# Swapping nanobody side chains on a DUF2384 domain

The site's most distinctive residue is a glutamate on a target helix: an acid at the rim of a greasy patch of valine, alanine, leucine, isoleucine and tyrosine. A binder here has to deal with oil and charge side by side. The target is a DUF2384 domain-containing protein from Cytophagales, and the binder is a nanobody.

Target sequence: MVLEARKGVPATTAFEVAEAFQLQANELEAIYELSTKTLRNYSQEKKPLSPASSEKTLKIIALYNLGVEVFGEAAAFLRWLDKPAHGLDGEVPLKLLETTGGIDLVTEELQRIAHGDLS

Starting nanobody: QVQLVQSGGGLVQAGGSLRLSCAASVRTFPPMSMGWYRQAPGKQRELVADISILLLTKYADSGKGRFTISRDNAKNTVYLQMNRLKPEDTAVYYCHAVLGKWGEEEAWGQGTQVTVSS

Folding the sequences together gives this model.
């Protein structure tokens, strides 16, 4: 039997990310660099995301779980995401999620918050 | 091989409550989703509830409003709180998980009997 080719994250996961982060359509499209129509077509065809978008999605999932853990609940984490963050030089963390580098920066800030709580 | 270890279940009178638990022994990636299916005698296994790693929930109509699924990602454990149980909820309940970073694998728990008497 021929080994199955490497797959990616199901495209439906992008819409789960949008729901969990409460993303507007333009924000979702900026993260995945695809229109919502194209993403819907991929989802209906059960087509996986590209390798690059799949890895970005995995990073975003890890970031979400860390954020909810750090803030104790999703609503609190989402409020933090939506406002300028001192530890990110005043950048809005949600806007940083559009690039892999930005996702890494937000993740690192969440890790600092998790480990730097002195009271 | 990932193992799903279920606990909870048993015999309860109609109107009562039960809480099911299922812990996943994962080593690399946490489960992309976890959930519960049930199978009554002579029937097909059917979804009861599912919760994704992003904590998004999906409920079958039969238990909607009575059942609550939750997930502790730190412990890779899923819970099903079942309230106002009815005799038609009697079934073997199976924990289910979608595994791997691509969601390419799945695992099932051993099953636990839930019996609701009138």
């Amino acid at each position: 039997m021929v080994l199955e080719a490497r797959k990616g994250v199901p495209a439906t996961t992008a819409f789960e990310v949008a729901e969990a982060f409460q993303l507007q359509a333009n924000e979702l499209e900026a993260i995945y660099e695809l229109s919502t129509k194209t993403l819907r077509n991929y989802s209906q065809e059960k087509k996986p995301l590209s390798p690059a978008s799949s890895e970005k999605t995995l990073k975003i999932i890890a970031l979400y779980n860390l954020g909810v853990e750090v803030f104790g609940e999703a609503a609190a984490f989402l409020r933090w995401l939506d406002k300028p963050a001192h530890g990110l030089d005043g950048e809005v963390p949600l806007k940083l999620l559009e690039t892999t580098g930005g996702i890494d920066l937000v993740t690192e800030e969440l890790q600092r918050i998790a480990h730097g709580d002195l009271s | 091989q990932v193992q799903l270890v279920q606990s909870g279940g048993g015999l309860v009178q109609a109107g009562g409550s039960l809480r099911l638990s299922c812990a996943a022994s994962v080593r690399t990636f946490p489960p992309m989703s976890m959930g519960w299916y049930r199978q009554a005698p002579g029937k097909q296994r059917e979804l009861v509830a599912d919760i994704s790693i992003l904590l998004l929930t999906k409920y079958a109509d039969s238990g909607k409003g009575r059942f609550t699924i939750s997930r502790d990602n730190a412990k890779n454990t899923v819970y099903l709180q079942m309230n106002r149980l009815k005799p038609e909820d009697t079934a073997v309940y199976y924990c289910h998980a979608v595994l791997g970073k691509w969601g390419e694998e799945e695992a099932w728990g051993q099953g636990t009997q839930v019996t609701v008497s009138s």

Numbering simply runs along each chain, not by an antibody scheme. The glutamate is Glu16, and the patch includes Val17, Ala20, Leu58, Ile61 and Tyr64. In the starting model, binder Leu54, in the second binding loop (CDR2), fills the patch, while binder Trp102, in the third (CDR3), covers target loop residues Gly8 and Val9. Structures and effects on binding alike are computed by a prediction model; no experiment has confirmed them.

## K101S

This candidate replaces a CDR3 lysine with serine, and is predicted to bind better than the start. Lys101 lies against target Leu58, a poor match for a charged side chain. Ser101 instead hydrogen-bonds to target Glu4 through both its backbone and its side chain, and binder Trp102 now hydrogen-bonds to the backbone of Gly8. The likely gain is polar pairing in place of a charge on grease. K101S is carried forward.

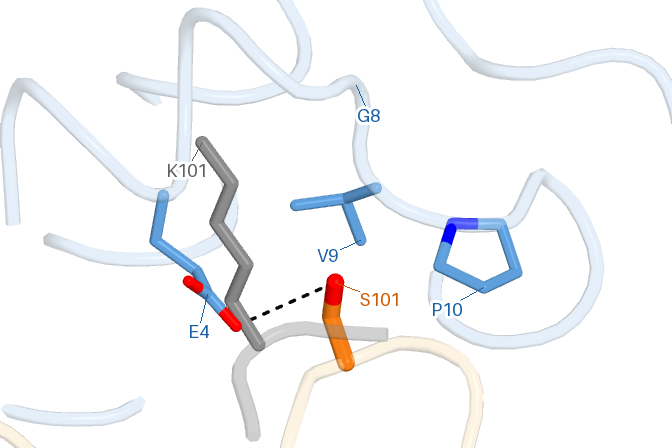
K101S near target Glu4, Gly8, Val9 and Pro10, with the old binder laid onto the new pose: old side chain gray, new one orange, target residues blue. Here and below, any dashes link polar atoms that lie close in one sampled model; the text counts only contacts that most of the models share.

## L56N

Here a CDR2 leucine becomes asparagine, and the swap is predicted to diminish binding. Leu56 rests on target Glu16, Glu19 and Ala20. Asn56 gains a hydrogen bond to the backbone of Glu16 and keeps Glu19, but loses Ala20. In this context, the polar contact probably doesn't repay the lost greasy one. Leu56 stays.

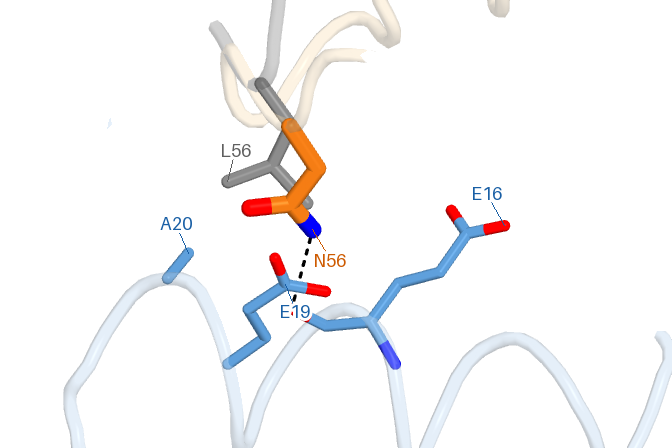
L56N beside target Glu16, Glu19 and Ala20.

## E104Q

This swap removes a negative charge from CDR3 and is predicted to destabilize the complex. Glu104 sits uncomfortably near target Glu4, a like charge, but forms a salt bridge with target Lys7. Neutral Gln104 has no steady contact with the target, and Trp102 loses its hydrogen bond to Gly8. Losing the charge pair with Lys7 is the likely cost, so Glu104 is kept.

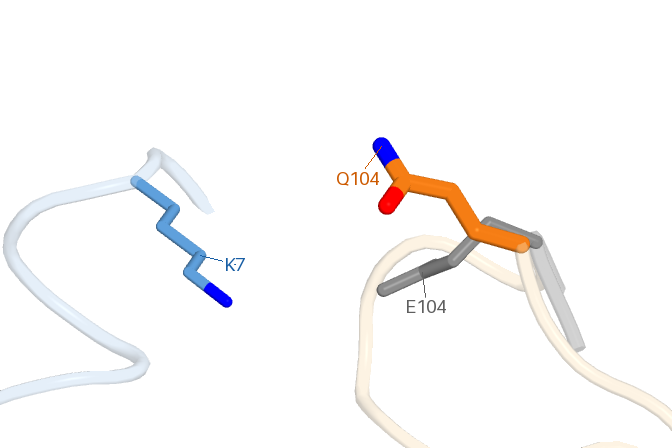
E104Q beside target Lys7.

## S101Q+E104G

With two CDR3 swaps together, this candidate is predicted to bind worse than the best design so far. Gln101 lies against target Glu4 and Pro10 but lacks the hydrogen bonds Ser101 makes to Glu4. Gly104, with no side chain, can't hold Lys7. Both losses may contribute; the pair doesn't separate them. Neither swap is kept.

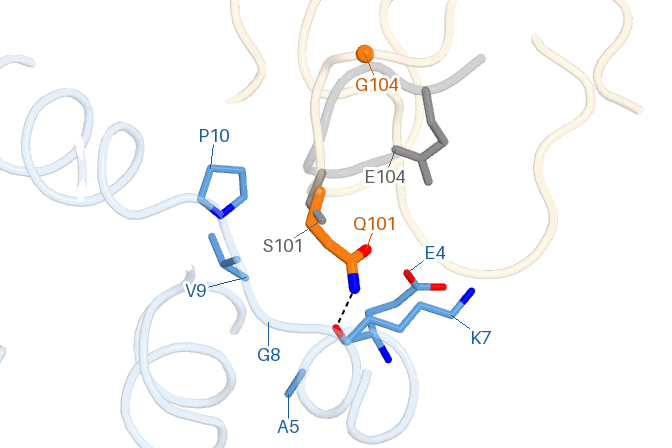
S101Q+E104G near target Glu4, Ala5, Lys7, Gly8, Val9 and Pro10.

## I53L+S101H+W102L

One CDR2 swap joins two in CDR3, and the trio is predicted to diminish binding greatly. In the best design so far, Ile53 covers target Ile61, Ser101 bonds to Glu4, and Trp102 spans Val9, Pro10, Lys46 and Pro48. The new model is too uncertain to read contacts from. Leucine's smaller, non-aromatic side chain may cover less than tryptophan, but no single swap can be blamed. All three are dropped.

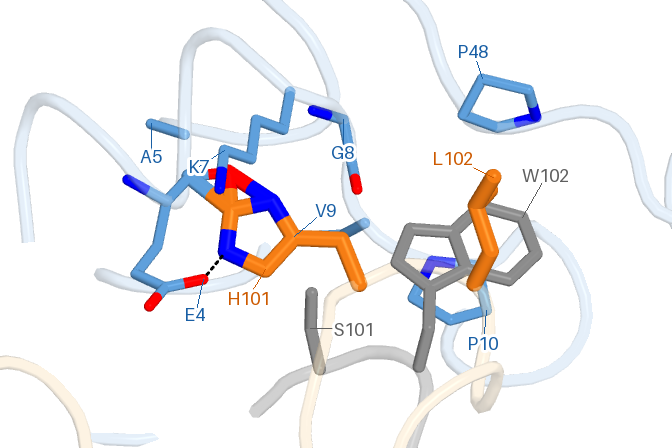
S101H and W102L near target Glu4, Ala5, Lys7, Gly8, Val9, Pro10 and Pro48.

## I53L+L54I

Two CDR2 residues trade one greasy shape for another, and the complex is predicted to be strongly destabilized. Leu54 is the central plug, touching target Glu16, Val17, Ala20, Ile61 and Tyr64, with Ile53 next to it on Ile61. Neither swap changes polarity, so shape is the likelier issue, though the binding pose is unreliable and the two effects are tangled. The earlier side chains remain.

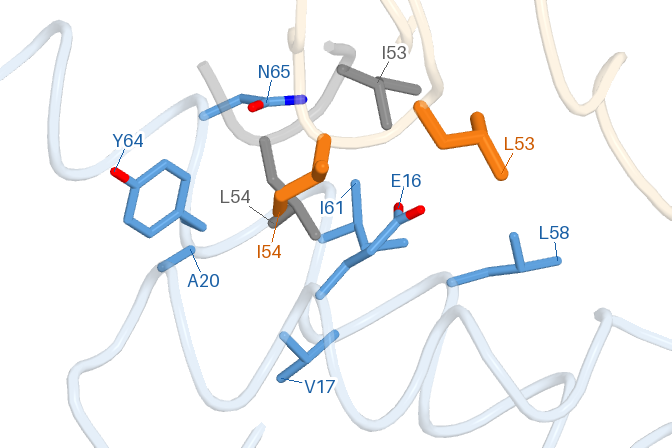
I53L+L54I near target Glu16, Val17, Ala20, Leu58, Ile61, Tyr64 and Asn65.

## L54V+G100A+S101N

This candidate trims the CDR2 plug and alters two neighboring CDR3 positions. It is predicted to bind far worse. Val54 is smaller than Leu54 and may fill the patch less well; Gly100 only grazes target Glu4 to begin with, while Ser101 bonds to it. No trustworthy placement emerges for the new side chains, so their shares of the loss are unknown. Nothing carries over.

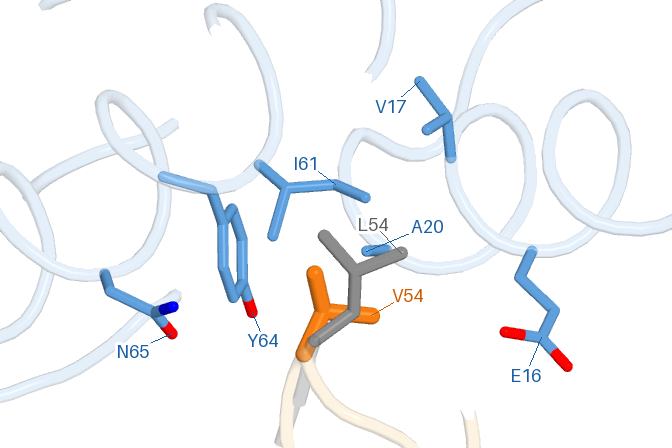
L54V near target Glu16, Val17, Ala20, Ile61, Tyr64 and Asn65.

## F29G+S101N+E104D

One swap in the first binding loop (CDR1) and two in CDR3 are together predicted to diminish binding greatly. Gly29 gives up Phe29's contact with target Leu58. Asn101 moves onto Leu58 and loses its bonds to Glu4. Asp104 keeps the negative charge but no longer meets Lys7, perhaps because it is shorter than glutamate. The best design so far is unchanged.

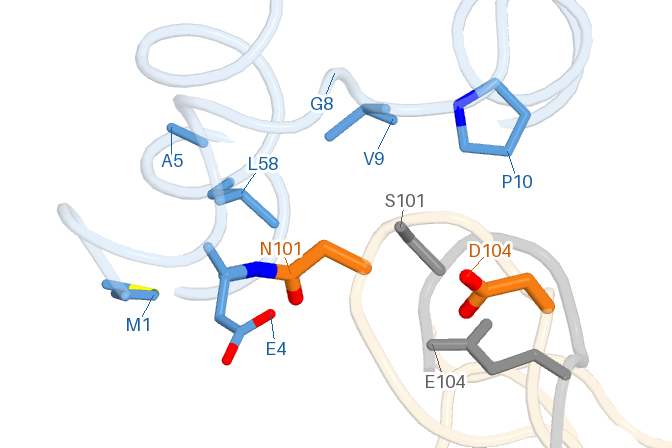
S101N and E104D near target Met1, Glu4, Ala5, Gly8, Val9, Pro10 and Leu58.

## F29L+L56V

A CDR1 swap and a CDR2 swap, both from one greasy residue to a smaller one, are predicted to destabilize the complex severely. Phe29 covers target Leu58, and Leu56 covers Glu16, Glu19 and Ala20. Reduced coverage could explain the loss, but the modelled pose is too doubtful to show it. Both swaps are set aside.

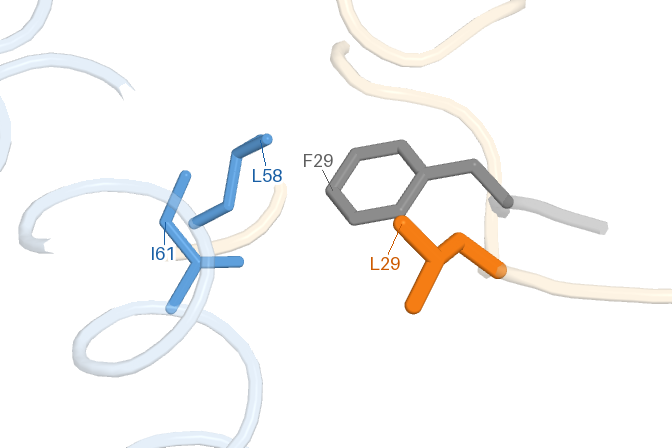
F29L near target Leu58 and Ile61.

## F29R+W102F

Arginine enters CDR1 and phenylalanine enters CDR3; the pair is predicted to bind far worse. Arg29 only skims target Leu58. Phe102 still covers Lys46 and Pro48, but loses Val9, Pro10 and the hydrogen bond to Gly8, which its all-carbon side chain cannot make. The Glu104 salt bridge with Lys7 goes too. Phe29 and Trp102 stay.

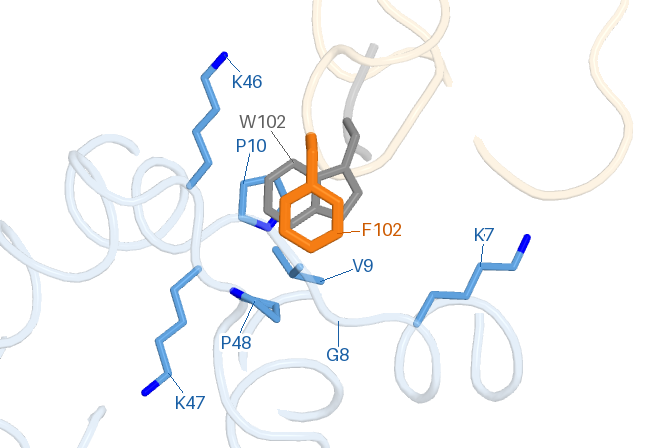
W102F near target Lys7, Gly8, Val9, Pro10, Lys46, Lys47 and Pro48.

## I53F+S101H

A bulkier CDR2 side chain arrives with a CDR3 histidine, and binding is predicted to fall sharply. Ile53 fits against target Ile61 and hydrogen-bonds through its backbone to Asn65; Ser101 bonds to Glu4. Phe53 may be too large for its place, but the model gives no dependable contacts to test that. Ile53 and Ser101 are retained.

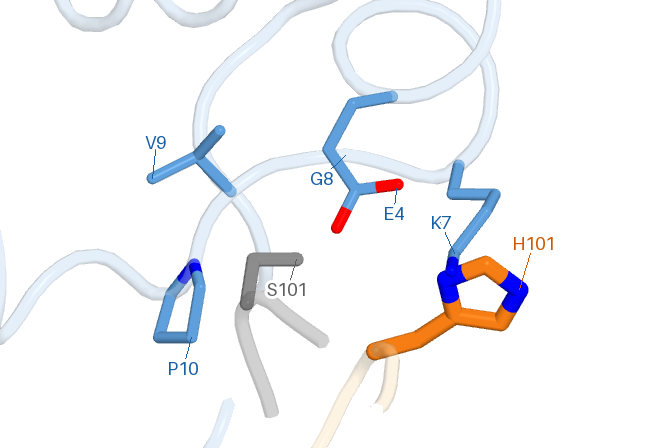
S101H laid onto the earlier design's pose, near target Glu4, Lys7, Gly8, Val9 and Pro10.

## F29S+M32Y

Two CDR1 swaps together are predicted to boost binding. Ser29 abandons target Leu58 and comes only marginally near Met1. Met32 has no steady target contact, whereas Tyr32 hydrogen-bonds to Thr13 and Glu16. That new polar pairing is the likelier source of the gain, though the swaps aren't tested apart. Both join K101S in the best design so far.

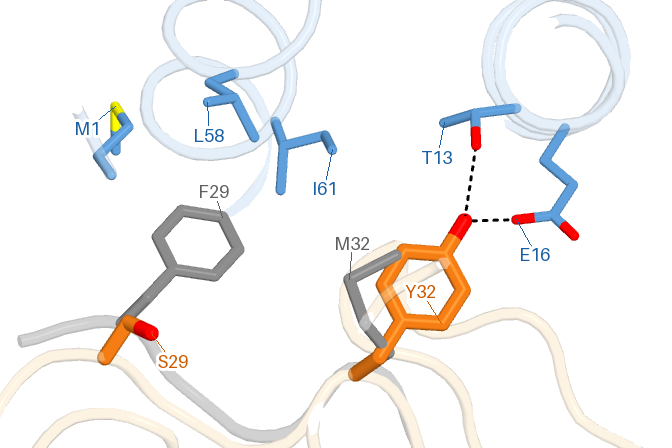
F29S+M32Y near target Met1, Thr13, Glu16, Leu58 and Ile61.

## L54F+L55F+L56I

Three neighboring CDR2 leucines change at once, and the candidate is predicted to bind far worse. Phe54 keeps every contact of Leu54, and Phe55 adds Asn65 to Tyr64 and Val68. Ile56 keeps Glu19 but loses Glu16 and Ala20. These contacts don't account for so large a drop; crowding by the added bulk is one possibility. The leucines stay.

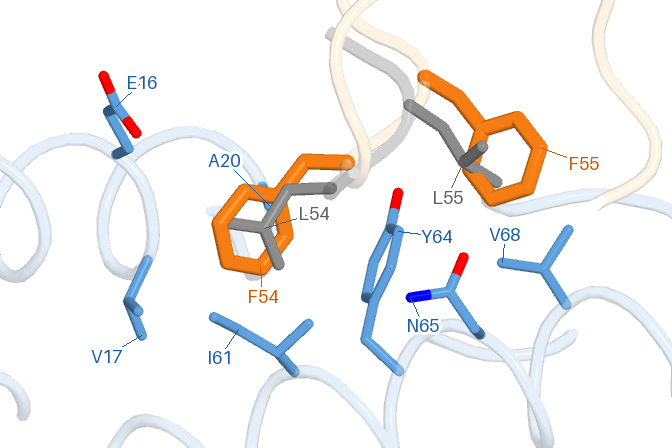
L54F and L55F near target Glu16, Val17, Ala20, Ile61, Tyr64, Asn65 and Val68.

## L56N+T57P+S101Y

Two CDR2 swaps and one in CDR3 are predicted to stabilize the complex. Asn56 hydrogen-bonds to both the backbone and side chain of target Glu16, and binder Ser52 bonds to Glu16 as well. Tyr101 trades the bonds to Glu4 for contact with Pro10, Thr13, Leu58 and Ile61, where an aromatic ring suits the greasy surface. Pro57, like Thr57, has no steady contact. L56N alone does worse in the earlier design, so its value may depend on context. All three are carried forward.

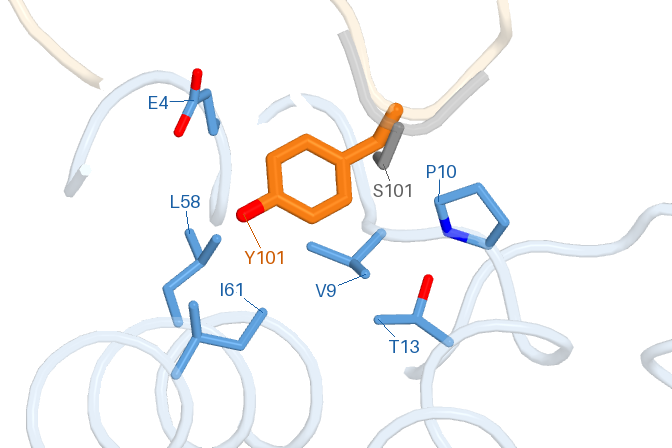
S101Y near target Glu4, Val9, Pro10, Thr13, Leu58 and Ile61.

## I53E+N56M

This CDR2 pair puts a charge where there was grease and grease where there was polarity. It is predicted to diminish binding greatly. Glu53 still lies on target Ile61, an unfavorable setting for a charge. Met56 touches Glu16, Glu19 and Ala20 but loses both hydrogen bonds to Glu16. Either mismatch could matter; Ile53 and Asn56 remain.

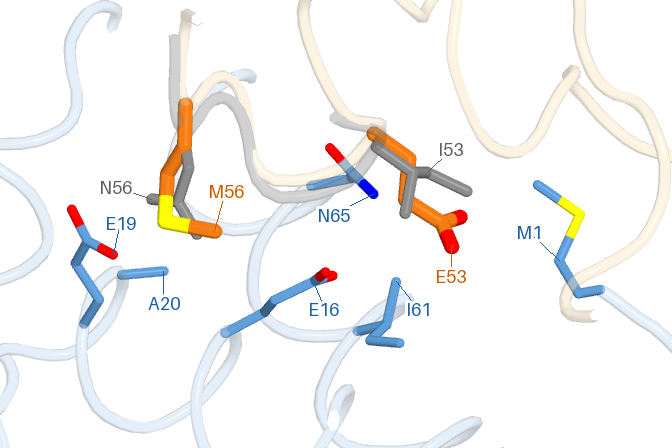
I53E+N56M near target Met1, Glu16, Glu19, Ala20, Ile61 and Asn65.

## Y32F+N56D

A CDR1 tyrosine loses its hydroxyl and a CDR2 asparagine becomes an acid; together they are predicted to destabilize the complex strongly. Tyr32 now makes only light contact with target Thr13 and Glu16, while Asn56 bonds firmly to Glu16. Asp56 would bring negative charge toward Glu16 and Glu19, so repulsion is plausible, but the pose is too uncertain to confirm it. Neither swap is adopted.

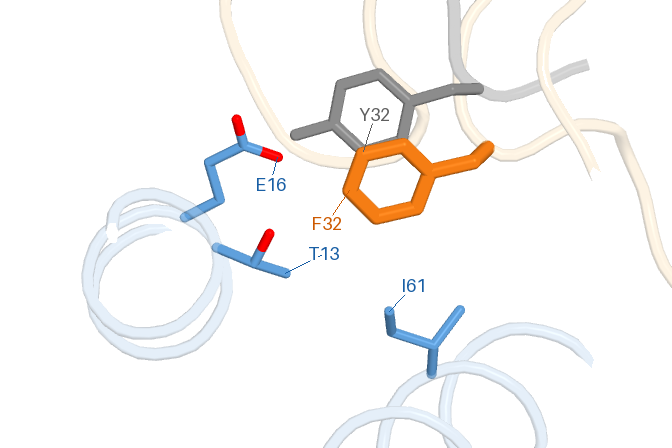
Y32F near target Thr13, Glu16 and Ile61.

## Y32R

This single CDR1 swap is predicted to bind far worse. Arg32 does form a salt bridge with target Glu16, the expected match of opposite charges. Yet Ser52 and Asn56 lose their hydrogen bonds to the Glu16 side chain, and Tyr101 leaves Thr13. One charge pair probably costs more than it brings by disturbing its neighbors. Tyr32 stays.

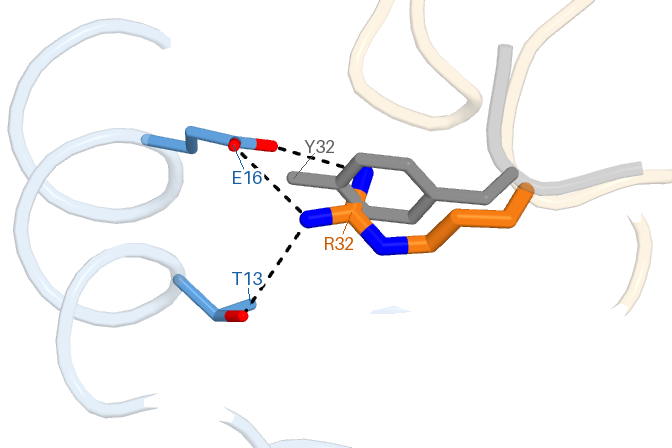
Y32R near target Thr13 and Glu16.

## The best design overall

The best design overall carries F29S, M32Y, L56N, T57P and K101Y relative to the start, and is predicted to bind far better than it.

Final nanobody: QVQLVQSGGGLVQAGGSLRLSCAASVRTSPPYSMGWYRQAPGKQRELVADISILLNPKYADSGKGRFTISRDNAKNTVYLQMNRLKPEDTAVYYCHAVLGYWGEEEAWGQGTQVTVSS

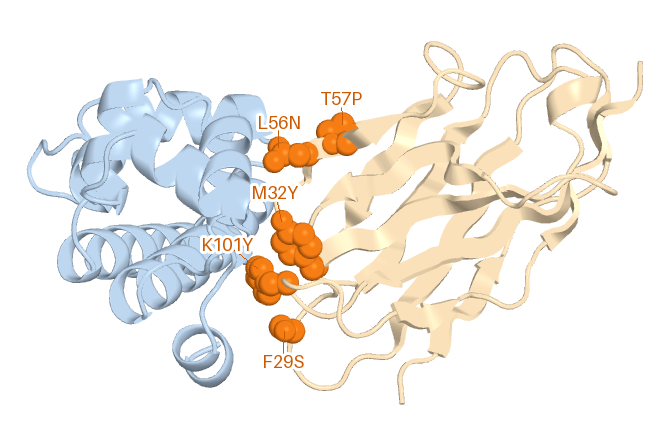
The whole final complex, target pale blue and binder pale orange, with side chains that differ from the start as orange spheres.

## What this target wants from a binder

The predictions favor a greasy CDR2 core. Leu54 fills the patch around Val17, Ala20, Ile61 and Tyr64, with Ile53 and Leu55 alongside. Every replacement tried at these three positions, greasy ones included, sits in a candidate that fares far worse, though always with other swaps.

Around Glu16, they favor neutral polar partners: Ser52 and Asn56 bonding to it, with Tyr32 close by. Arginine at 32 is the clearest warning, since it is tested alone. Asparagine at 56 seems to depend on its surroundings.

In CDR3, position 101 favors serine over lysine, and tyrosine appears in the best design, spreading over Pro10, Thr13, Leu58 and Ile61. Trp102 looks worth keeping for its reach across Pro10, Lys46 and Pro48 and its bond to Gly8; leucine and phenylalanine there appear only in losing combinations. Glu104 helps in the earlier design by pairing with Lys7, but makes no listed contact in the final one.

What to avoid, then, is charge against the greasy patch, reshaping the leucine core, and judging a swap by one new contact without asking what its neighbors lose.